# Tuning a nanobody against a bacterial SCP2 domain-containing protein

Target, a bacterial SCP2 domain-containing protein (possibly one domain of it): MPEFPSVEWFRAAADLLNASDSFKRLGTCDAEMGVQVGDRYFEIDFEAFEVKDVKEIDAKRAEELDFVLVQSPEAWRAMIEDIQKNGRATHEYTLNSLDLRSAEEFARGKDYHRRDTFYRFNQTFQEFFDMAAKIPTTFPAGVA

Starting nanobody: EVQLVESGGGLVQAGGSLRLSCVASGITIEGNLMAWYRQPPGNERDWVATIFGDSARYADSVKGRFTVSRDNAKNTLYLQMNSLEPEDTATYYCWDFANKIWGQGTLVTVSS

Predicted starting complex, target first:
Amino acid sequence: MPEFPSVEWFRAAADLLNASDSFKRLGTCDAEMGVQVGDRYFEIDFEAFEVKDVKEIDAKRAEELDFVLVQSPEAWRAMIEDIQKNGRATHEYTLNSLDLRSAEEFARGKDYHRRDTFYRFNQTFQEFFDMAAKIPTTFPAGVA
Amino acid sequence: EVQLVESGGGLVQAGGSLRLSCVASGITIEGNLMAWYRQPPGNERDWVATIFGDSARYADSVKGRFTVSRDNAKNTLYLQMNSLEPEDTATYYCWDFANKIWGQGTLVTVSS
């Protein structure tokens, strides 16, 4: 059972998304999406009609991405568990809602034109995370 | 040469059971991310269940009634379907994410 977060977990989400008809209907997406969970960083690369690559990266590479989604490990877990319970993110746990409620920016990036990619393709990124409903998932016990 | 072949479909009364098989040839499915999907008549293909290693998740509509399993020695994925309802009527497909292949499908018809 894959652990969240891990390359294995994000690759399963990518594979599920790449096989979905709804993803193909969203149109093309070109984006370097970052995900920060604690001190770990992940890159998910969207190219045209697919997630092309998934890898774990360091903080320096993360600064070069179009944007990085940032919240506490506990908040990431709550988001994933909401999706798993409900089949998709409920209103309170969509990426858009998390961004609106964050005291600090949820979607972060140095270049605001590139960071606007988060808003432009928001539904595509939401569908990526909604794949969590289909992934048998474990979370780290206590402090990792 | 690379194939997934579904079988075990048929006509069954509501409340009945069926076991579907998906036999893989030309590839090894052990440990792979695999899924069952179904396509009801006149509708889009719906996700049913995912298996990853020894763990599974299920669509809400089938949870508690359907069980996905894998026999690595036979290179076969199974879907045990219990307490069948007319709404389960569909063509059922297996899918292997690593090799990106579908089977031909097997038709399940559940009569009221």

The site combined the target's N-terminal Met1 and Pro2, a helical face running through Ala12, Asp15, Leu16 and Ala19, and the Ala133–Pro136 stretch, where a helix gives way to a loop. Gln84, Asp21 and Arg25 added polar groups. Numbering is sequential along each chain and follows no antibody scheme.

In the starting nanobody, Leu33 of CDR1 and Trp95 and Phe97 of CDR3 lay against the helical face. CDR2 covered the N-terminus and the Ala133–Pro136 stretch with Thr50, Phe52, Ser55 and Arg57. From the framework, Trp47 touched target Lys134, and Glu44 formed a salt bridge with target Arg25.

All structures and outcomes here were computed, not measured, with each swap judged by its predicted interface.

## CDR2 beside target Gln84 and Ala133

The first design carried Arg57→Lys and was predicted to bind far worse. Arginine had hydrogen-bonded to the backbone of target Gln84 and Ala133 while lying along Lys134, Ile135 and Pro136. Lysine kept that packing but lost the hydrogen bonds. Charge alone was apparently not enough, since the longer, forked arginine can bridge backbone carbonyls that a single amine may not. The start remained the running best.

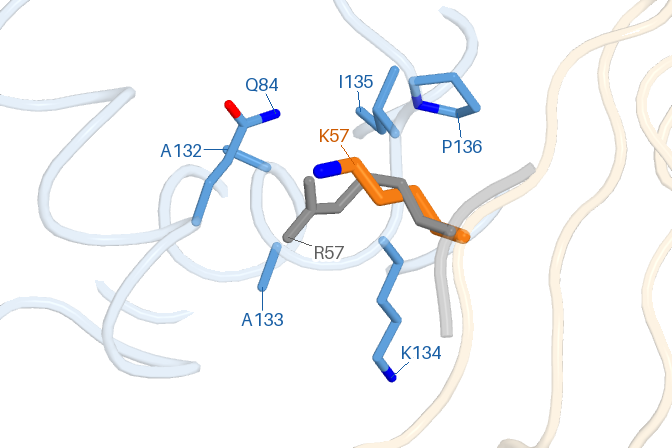
Arg57→Lys beside target Gln84 and Ala132–Pro136, with the old side chain gray, the new one orange and target residues blue. Only one of the repeated predictions is pictured each time, with dashes for its possible hydrogen bonds; the text goes by what most predictions agree on, which may be fewer bonds.

## CDR1 and its neighbours around target Ala12

With Leu33→Arg, predicted affinity decreased sharply. Leucine had rested on target Ala12, whereas the arginine variant could not be placed reliably on the target. A charge was probably unwelcome on this largely nonpolar patch.

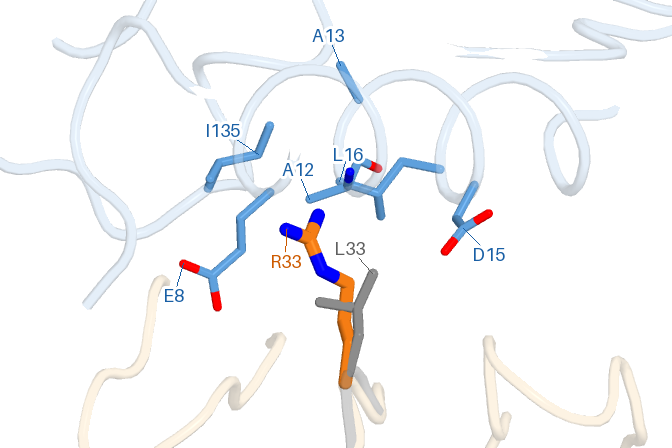
Leu33→Arg, laid onto the earlier pose, near target Glu8, Ala12, Leu16 and Ile135.

The combination Leu33→Trp/Thr50→Asp/Ser55→Met/Phe97→His underperformed the start badly in silico, and the nanobody sat in a different orientation. Trp33 met target Lys134–Pro136 instead of Ala12, and Met55 touched Met1 and Pro2 instead of Met1 and Pro136. Asp50 lost threonine's hydrogen bond to the target's Lys134 backbone and only grazed Met1. His97 found no lasting partner, where phenylalanine had covered target Asp15, Leu16 and Ala19. No single swap could be blamed.

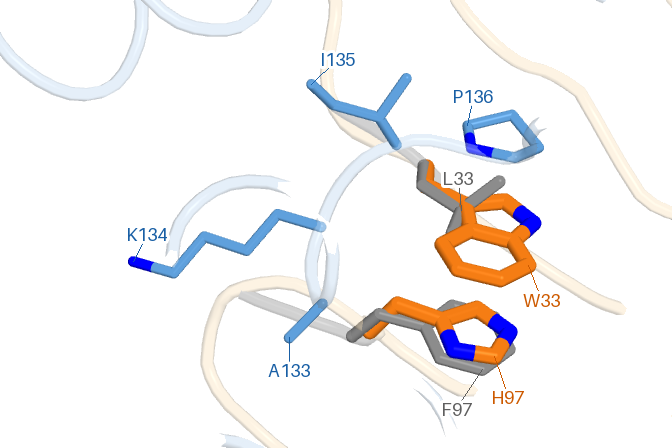
Leu33→Trp and Phe97→His, with the old binder laid onto the new pose and target Ala133–Pro136 drawn.

Leu33→Phe increased predicted affinity. The ring kept target Ala12 and also reached Pro2 and Ile135. Nearby, binder Thr50 gained target Pro136, binder Phe52 traded Pro136 for Met1, and binder Glu44 came against Asp21. A broad, flat side chain seemed able to span separate segments of the target that leucine could not. This design became the running best.

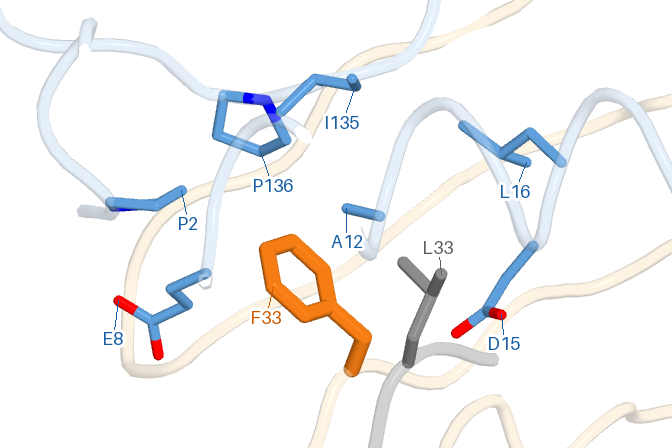
Leu33→Phe among target Pro2, Ala12, Leu16 and Ile135.

## CDR2 and CDR3 across the site

Built on Phe33, Phe52→Ile/Ser55→Gly/Arg57→His/Phe97→Leu was expected to be a much weaker binder. The replaced residues had touched the target's N-terminus, helical face, Gln84 and Ala133–Pro136 stretch. No dependable arrangement emerged for the variant, so there were no new contacts to show which change mattered.

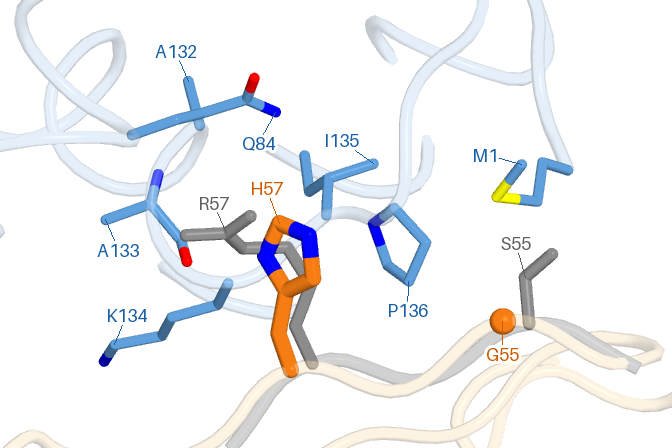
Arg57→His and Ser55→Gly with target Met1, Gln84 and Ala132–Pro136.

The predicted effect of Phe97→Arg was strongly negative. Phenylalanine had lain over target Ala12, Asp15 and Leu16, and with arginine the complex became uncertain. Asp15 might look like an invitation for a positive charge, but this position probably needed to cover the nonpolar surface around it.

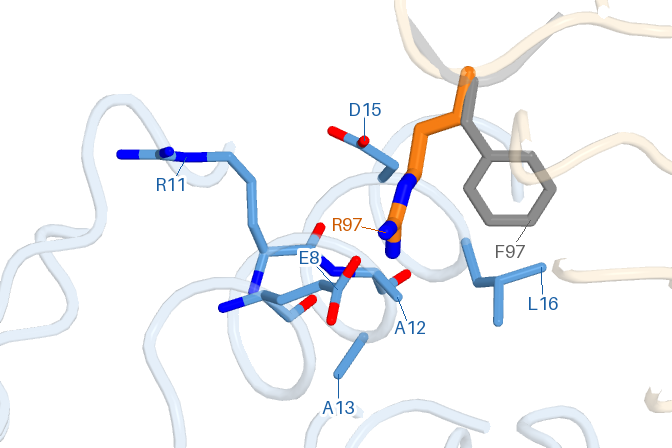
Phe97→Arg, overlaid on the earlier pose, near target Arg11, Ala12, Asp15 and Leu16.

Arg57→His, made alone, was predicted to bind far worse than the running best. Histidine kept the hydrogen bond to the target's Ala133 backbone and the packing along Lys134–Pro136, but let go of Gln84. Binder Phe33 also slipped from target Pro2 and Ile135 toward Leu16, and binder Glu44 left Asp21. Both lysine and histidine had now missed Gln84, suggesting that arginine's reach mattered.

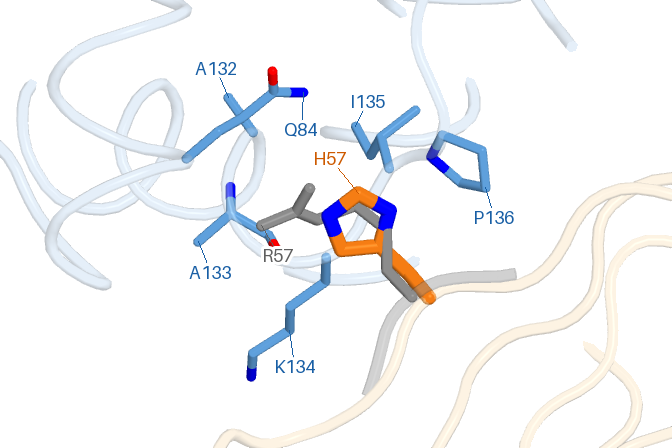
Arg57→His beside target Gln84, Ala133 and Lys134.

## CDR1 between the target's N-terminus and helical face

Phe33→Trp left predicted affinity about the same. The indole retained target Pro2, Ala12 and Ile135, added Glu8 and Pro136, and hydrogen-bonded to Glu8, while binder Phe52 lost target Met1. The gains and the loss may have offset each other. A larger aromatic was tolerated, but Phe33 stayed in the running best.

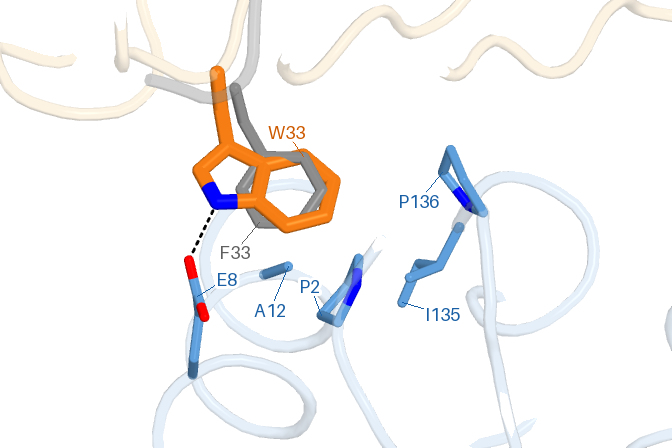
Phe33→Trp with target Pro2, Glu8, Ala12, Ile135 and Pro136.

For Phe33→Trp/Thr50→Glu/Ser55→Met/Phe97→Leu, predicted affinity decreased steeply, and the nanobody had no well-defined position. Since Trp33 alone had been neutral, the cause presumably lay in the other swaps or in the combination. One candidate was the acid replacing Thr50, which had bonded to the target's Lys134 backbone and touched Pro136.

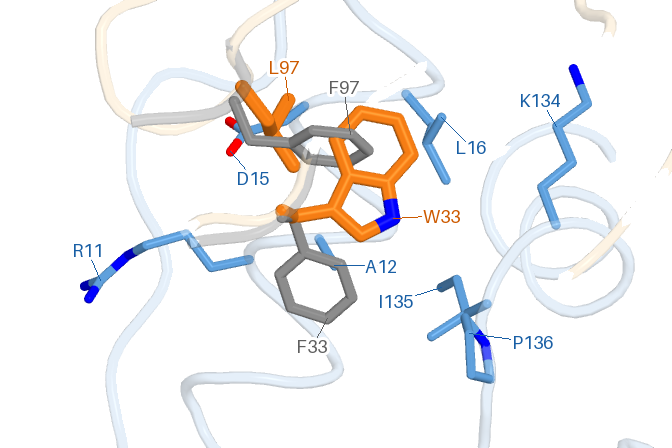
Phe33→Trp and Phe97→Leu, placed on the earlier pose, with target Ala12, Asp15, Leu16 and Lys134–Pro136.

## CDR2 over target Met1, Pro2 and Pro136

Phe52→Val outperformed the running best in silico. Phenylalanine had contacted target Met1, Pro2 and Glu8, whereas valine settled against Pro2 and Pro136. Binder Phe33 lost target Ile135, so the gain was not simply a matter of touching more. A compact, branched side chain may have fitted the prolines better. Val52 was carried forward alongside Phe33.

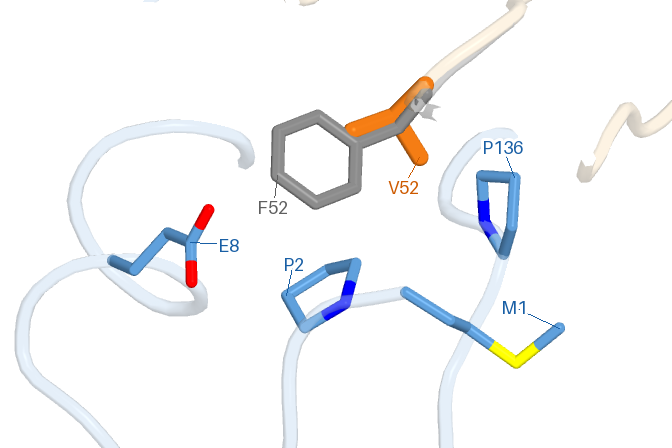
Phe52→Val near target Met1, Pro2, Glu8 and Pro136.

The predicted effect of Ser55→Ala was roughly neutral. Alanine sat against target Met1 and Pro136 just as serine had, implying that the hydroxyl contributed little. Ser55 was retained.

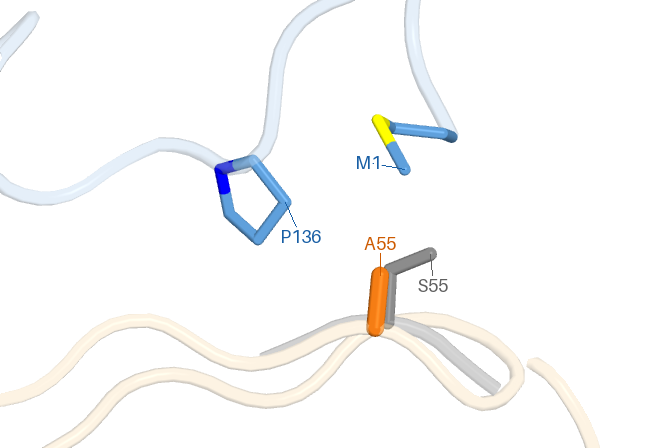
Ser55→Ala beside target Met1 and Pro136.

Thr50→Gly/Ser55→Glu/Arg57→Ile/Lys100→Thr was expected to be a far weaker binder, and it gave no trustworthy complex. In the running best, Thr50 and Arg57 had hydrogen-bonded to the target backbone, and Lys100 had formed a salt bridge with target Asp15. This design removed those side chains and put a charge where Ser55 had met target Met1 and Pro136. Losing Arg57 had been costly before, though its share here could not be separated.

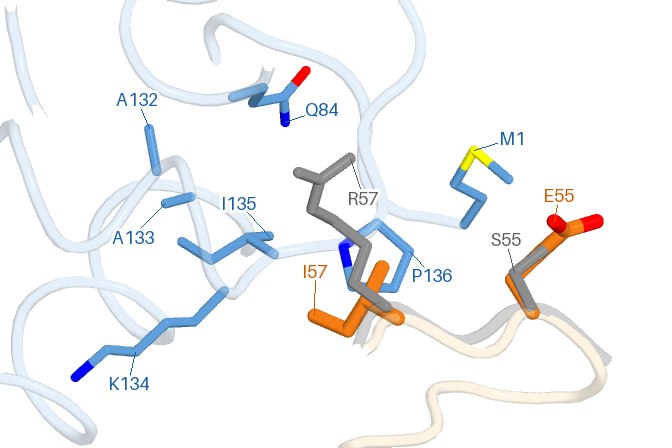
Arg57→Ile and Ser55→Glu, laid onto the earlier pose, with target Met1, Gln84 and Ala132–Pro136.

## CDR1 and CDR3 along the helical face

Phe33→Leu, restoring the original residue alongside Val52, caused a large decrease in predicted affinity. Phenylalanine had by then been touching target Pro2, Glu8 and Ala12, and leucine reached only Ala12. Binder Thr50 also lost target Pro136, and binder Phe97 lost Ala12. The ring therefore appeared to help seat the neighbouring loops as well as make its own contacts.

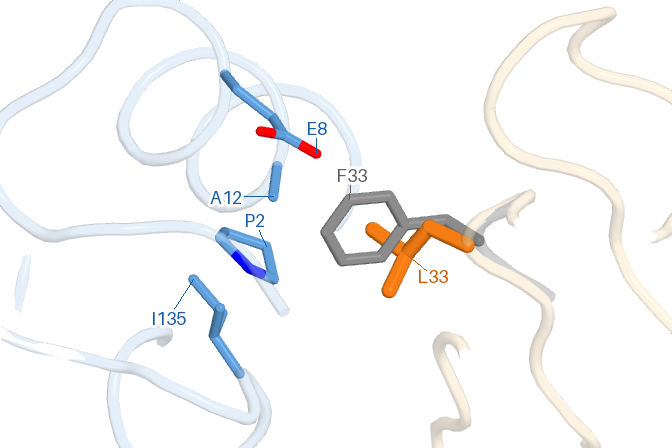
Phe33→Leu with target Pro2, Glu8, Ala12 and Ile135.

Phe33→Tyr/Thr50→Val/Val52→Arg/Phe97→Arg underperformed by a wide margin in silico, with no reliable placement on the target. It introduced charges where Val52 had met the target's prolines and Phe97 its helical face, and it removed the hydroxyl of Thr50. Arg97 had already been damaging alone, so the result said little about tyrosine at position 33.

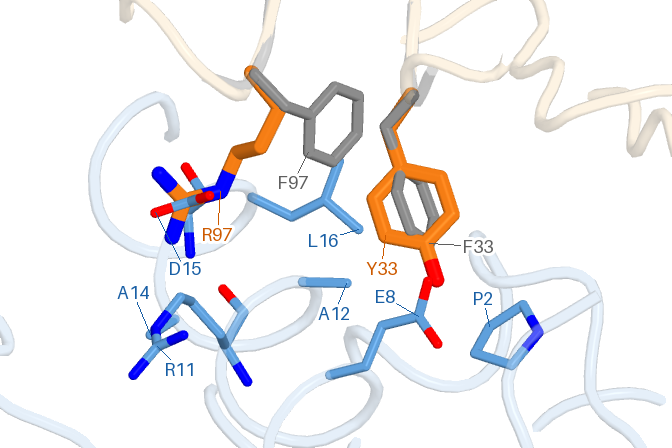
Phe33→Tyr and Phe97→Arg, overlaid on the earlier pose, near target Pro2, Glu8, Ala12, Asp15 and Leu16.

Asn32→Arg/Gly53→Asp/Phe97→Leu/Asn99→Thr was predicted to bind better. Asp53 hydrogen-bonded to the backbone of target Met1, where glycine had made no consistent contact. Leu97 held target Ala12 and Asp15 but gave up Leu16, while binder Phe33 left target Glu8 and gained Leu16, Ile135 and Pro136. Positions 32 and 99 had no persistent contact before or after. The new hydrogen bond and the repacking were both plausible contributors, but no swap was tested alone. All four entered the running best.

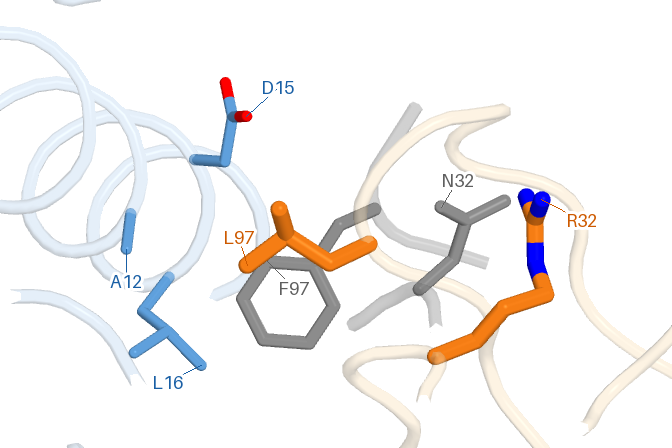
Phe97→Leu and Asn32→Arg, with target Ala12, Asp15 and Leu16.

Phe33→Pro had a strongly negative predicted effect. Phenylalanine had spanned target Pro2, Ala12, Leu16, Ile135 and Pro136, and proline held on to none of them. Binder Leu97 picked up target Leu16, but binder Thr50 lost Pro136, and the backbone of binder Arg45 lost its hydrogen bond to target Asp21. Proline was probably too small to fill the space and may also have strained the nanobody's backbone.

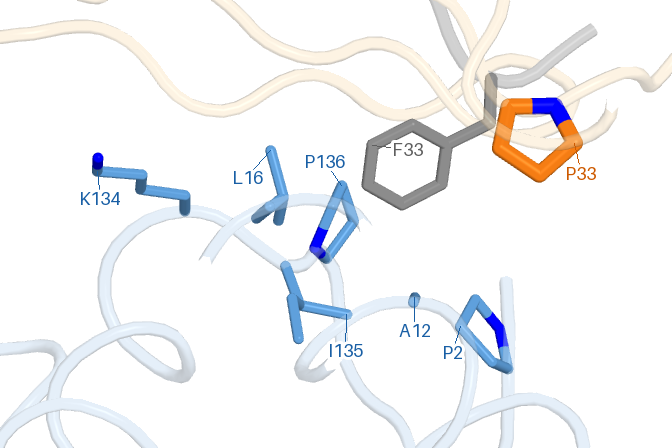
Phe33→Pro among target Pro2, Ala12, Leu16 and Lys134–Pro136.

## The interface as a whole

The best design overall carried Asn32→Arg/Leu33→Phe/Phe52→Val/Gly53→Asp/Phe97→Leu/Asn99→Thr. It was expected to be a far stronger binder than the start, and its interface was modelled with confidence.

Final nanobody: EVQLVESGGGLVQAGGSLRLSCVASGITIEGRFMAWYRQPPGNERDWVATIVDDSARYADSVKGRFTVSRDNAKNTLYLQMNSLEPEDTATYYCWDLATKIWGQGTLVTVSS

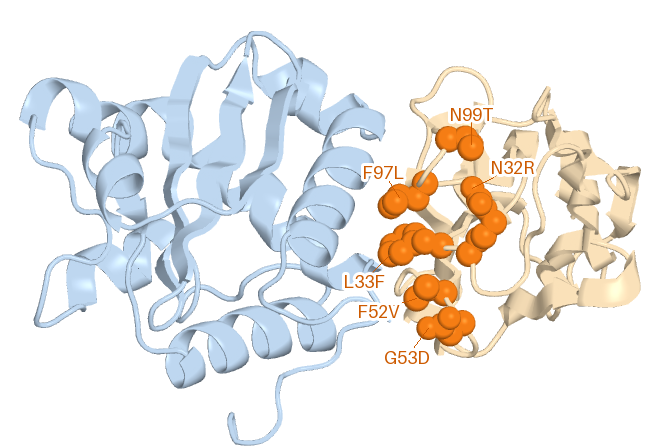
The final complex, with the target pale blue, the binder pale orange and side chains that differ from the start shown as orange spheres.

The predictions favored an aromatic ring at binder position 33, linking target Pro2, the Ala12/Leu16 face and Ile135/Pro136. Phenylalanine and tryptophan did about equally well, while leucine, arginine and proline fell behind. They also favored arginine at 57, bridging the target backbone at Gln84 and Ala133, with neither lysine nor histidine an adequate substitute.

Around those anchors, the predictions preferred valine to phenylalanine at 52, accepted serine or alanine at 55, and supported a nonpolar phenylalanine or leucine at 97. The best model also had binder Thr50 and Asp53 bonding to the target backbone, and binder Glu44 and Lys100 pairing with target Arg25 and Asp15, though none of these was varied alone. What to avoid, according to the predictions, was shrinking the ring at 33, replacing Arg57, or placing arginine at 33 or 97 against the target's helical face.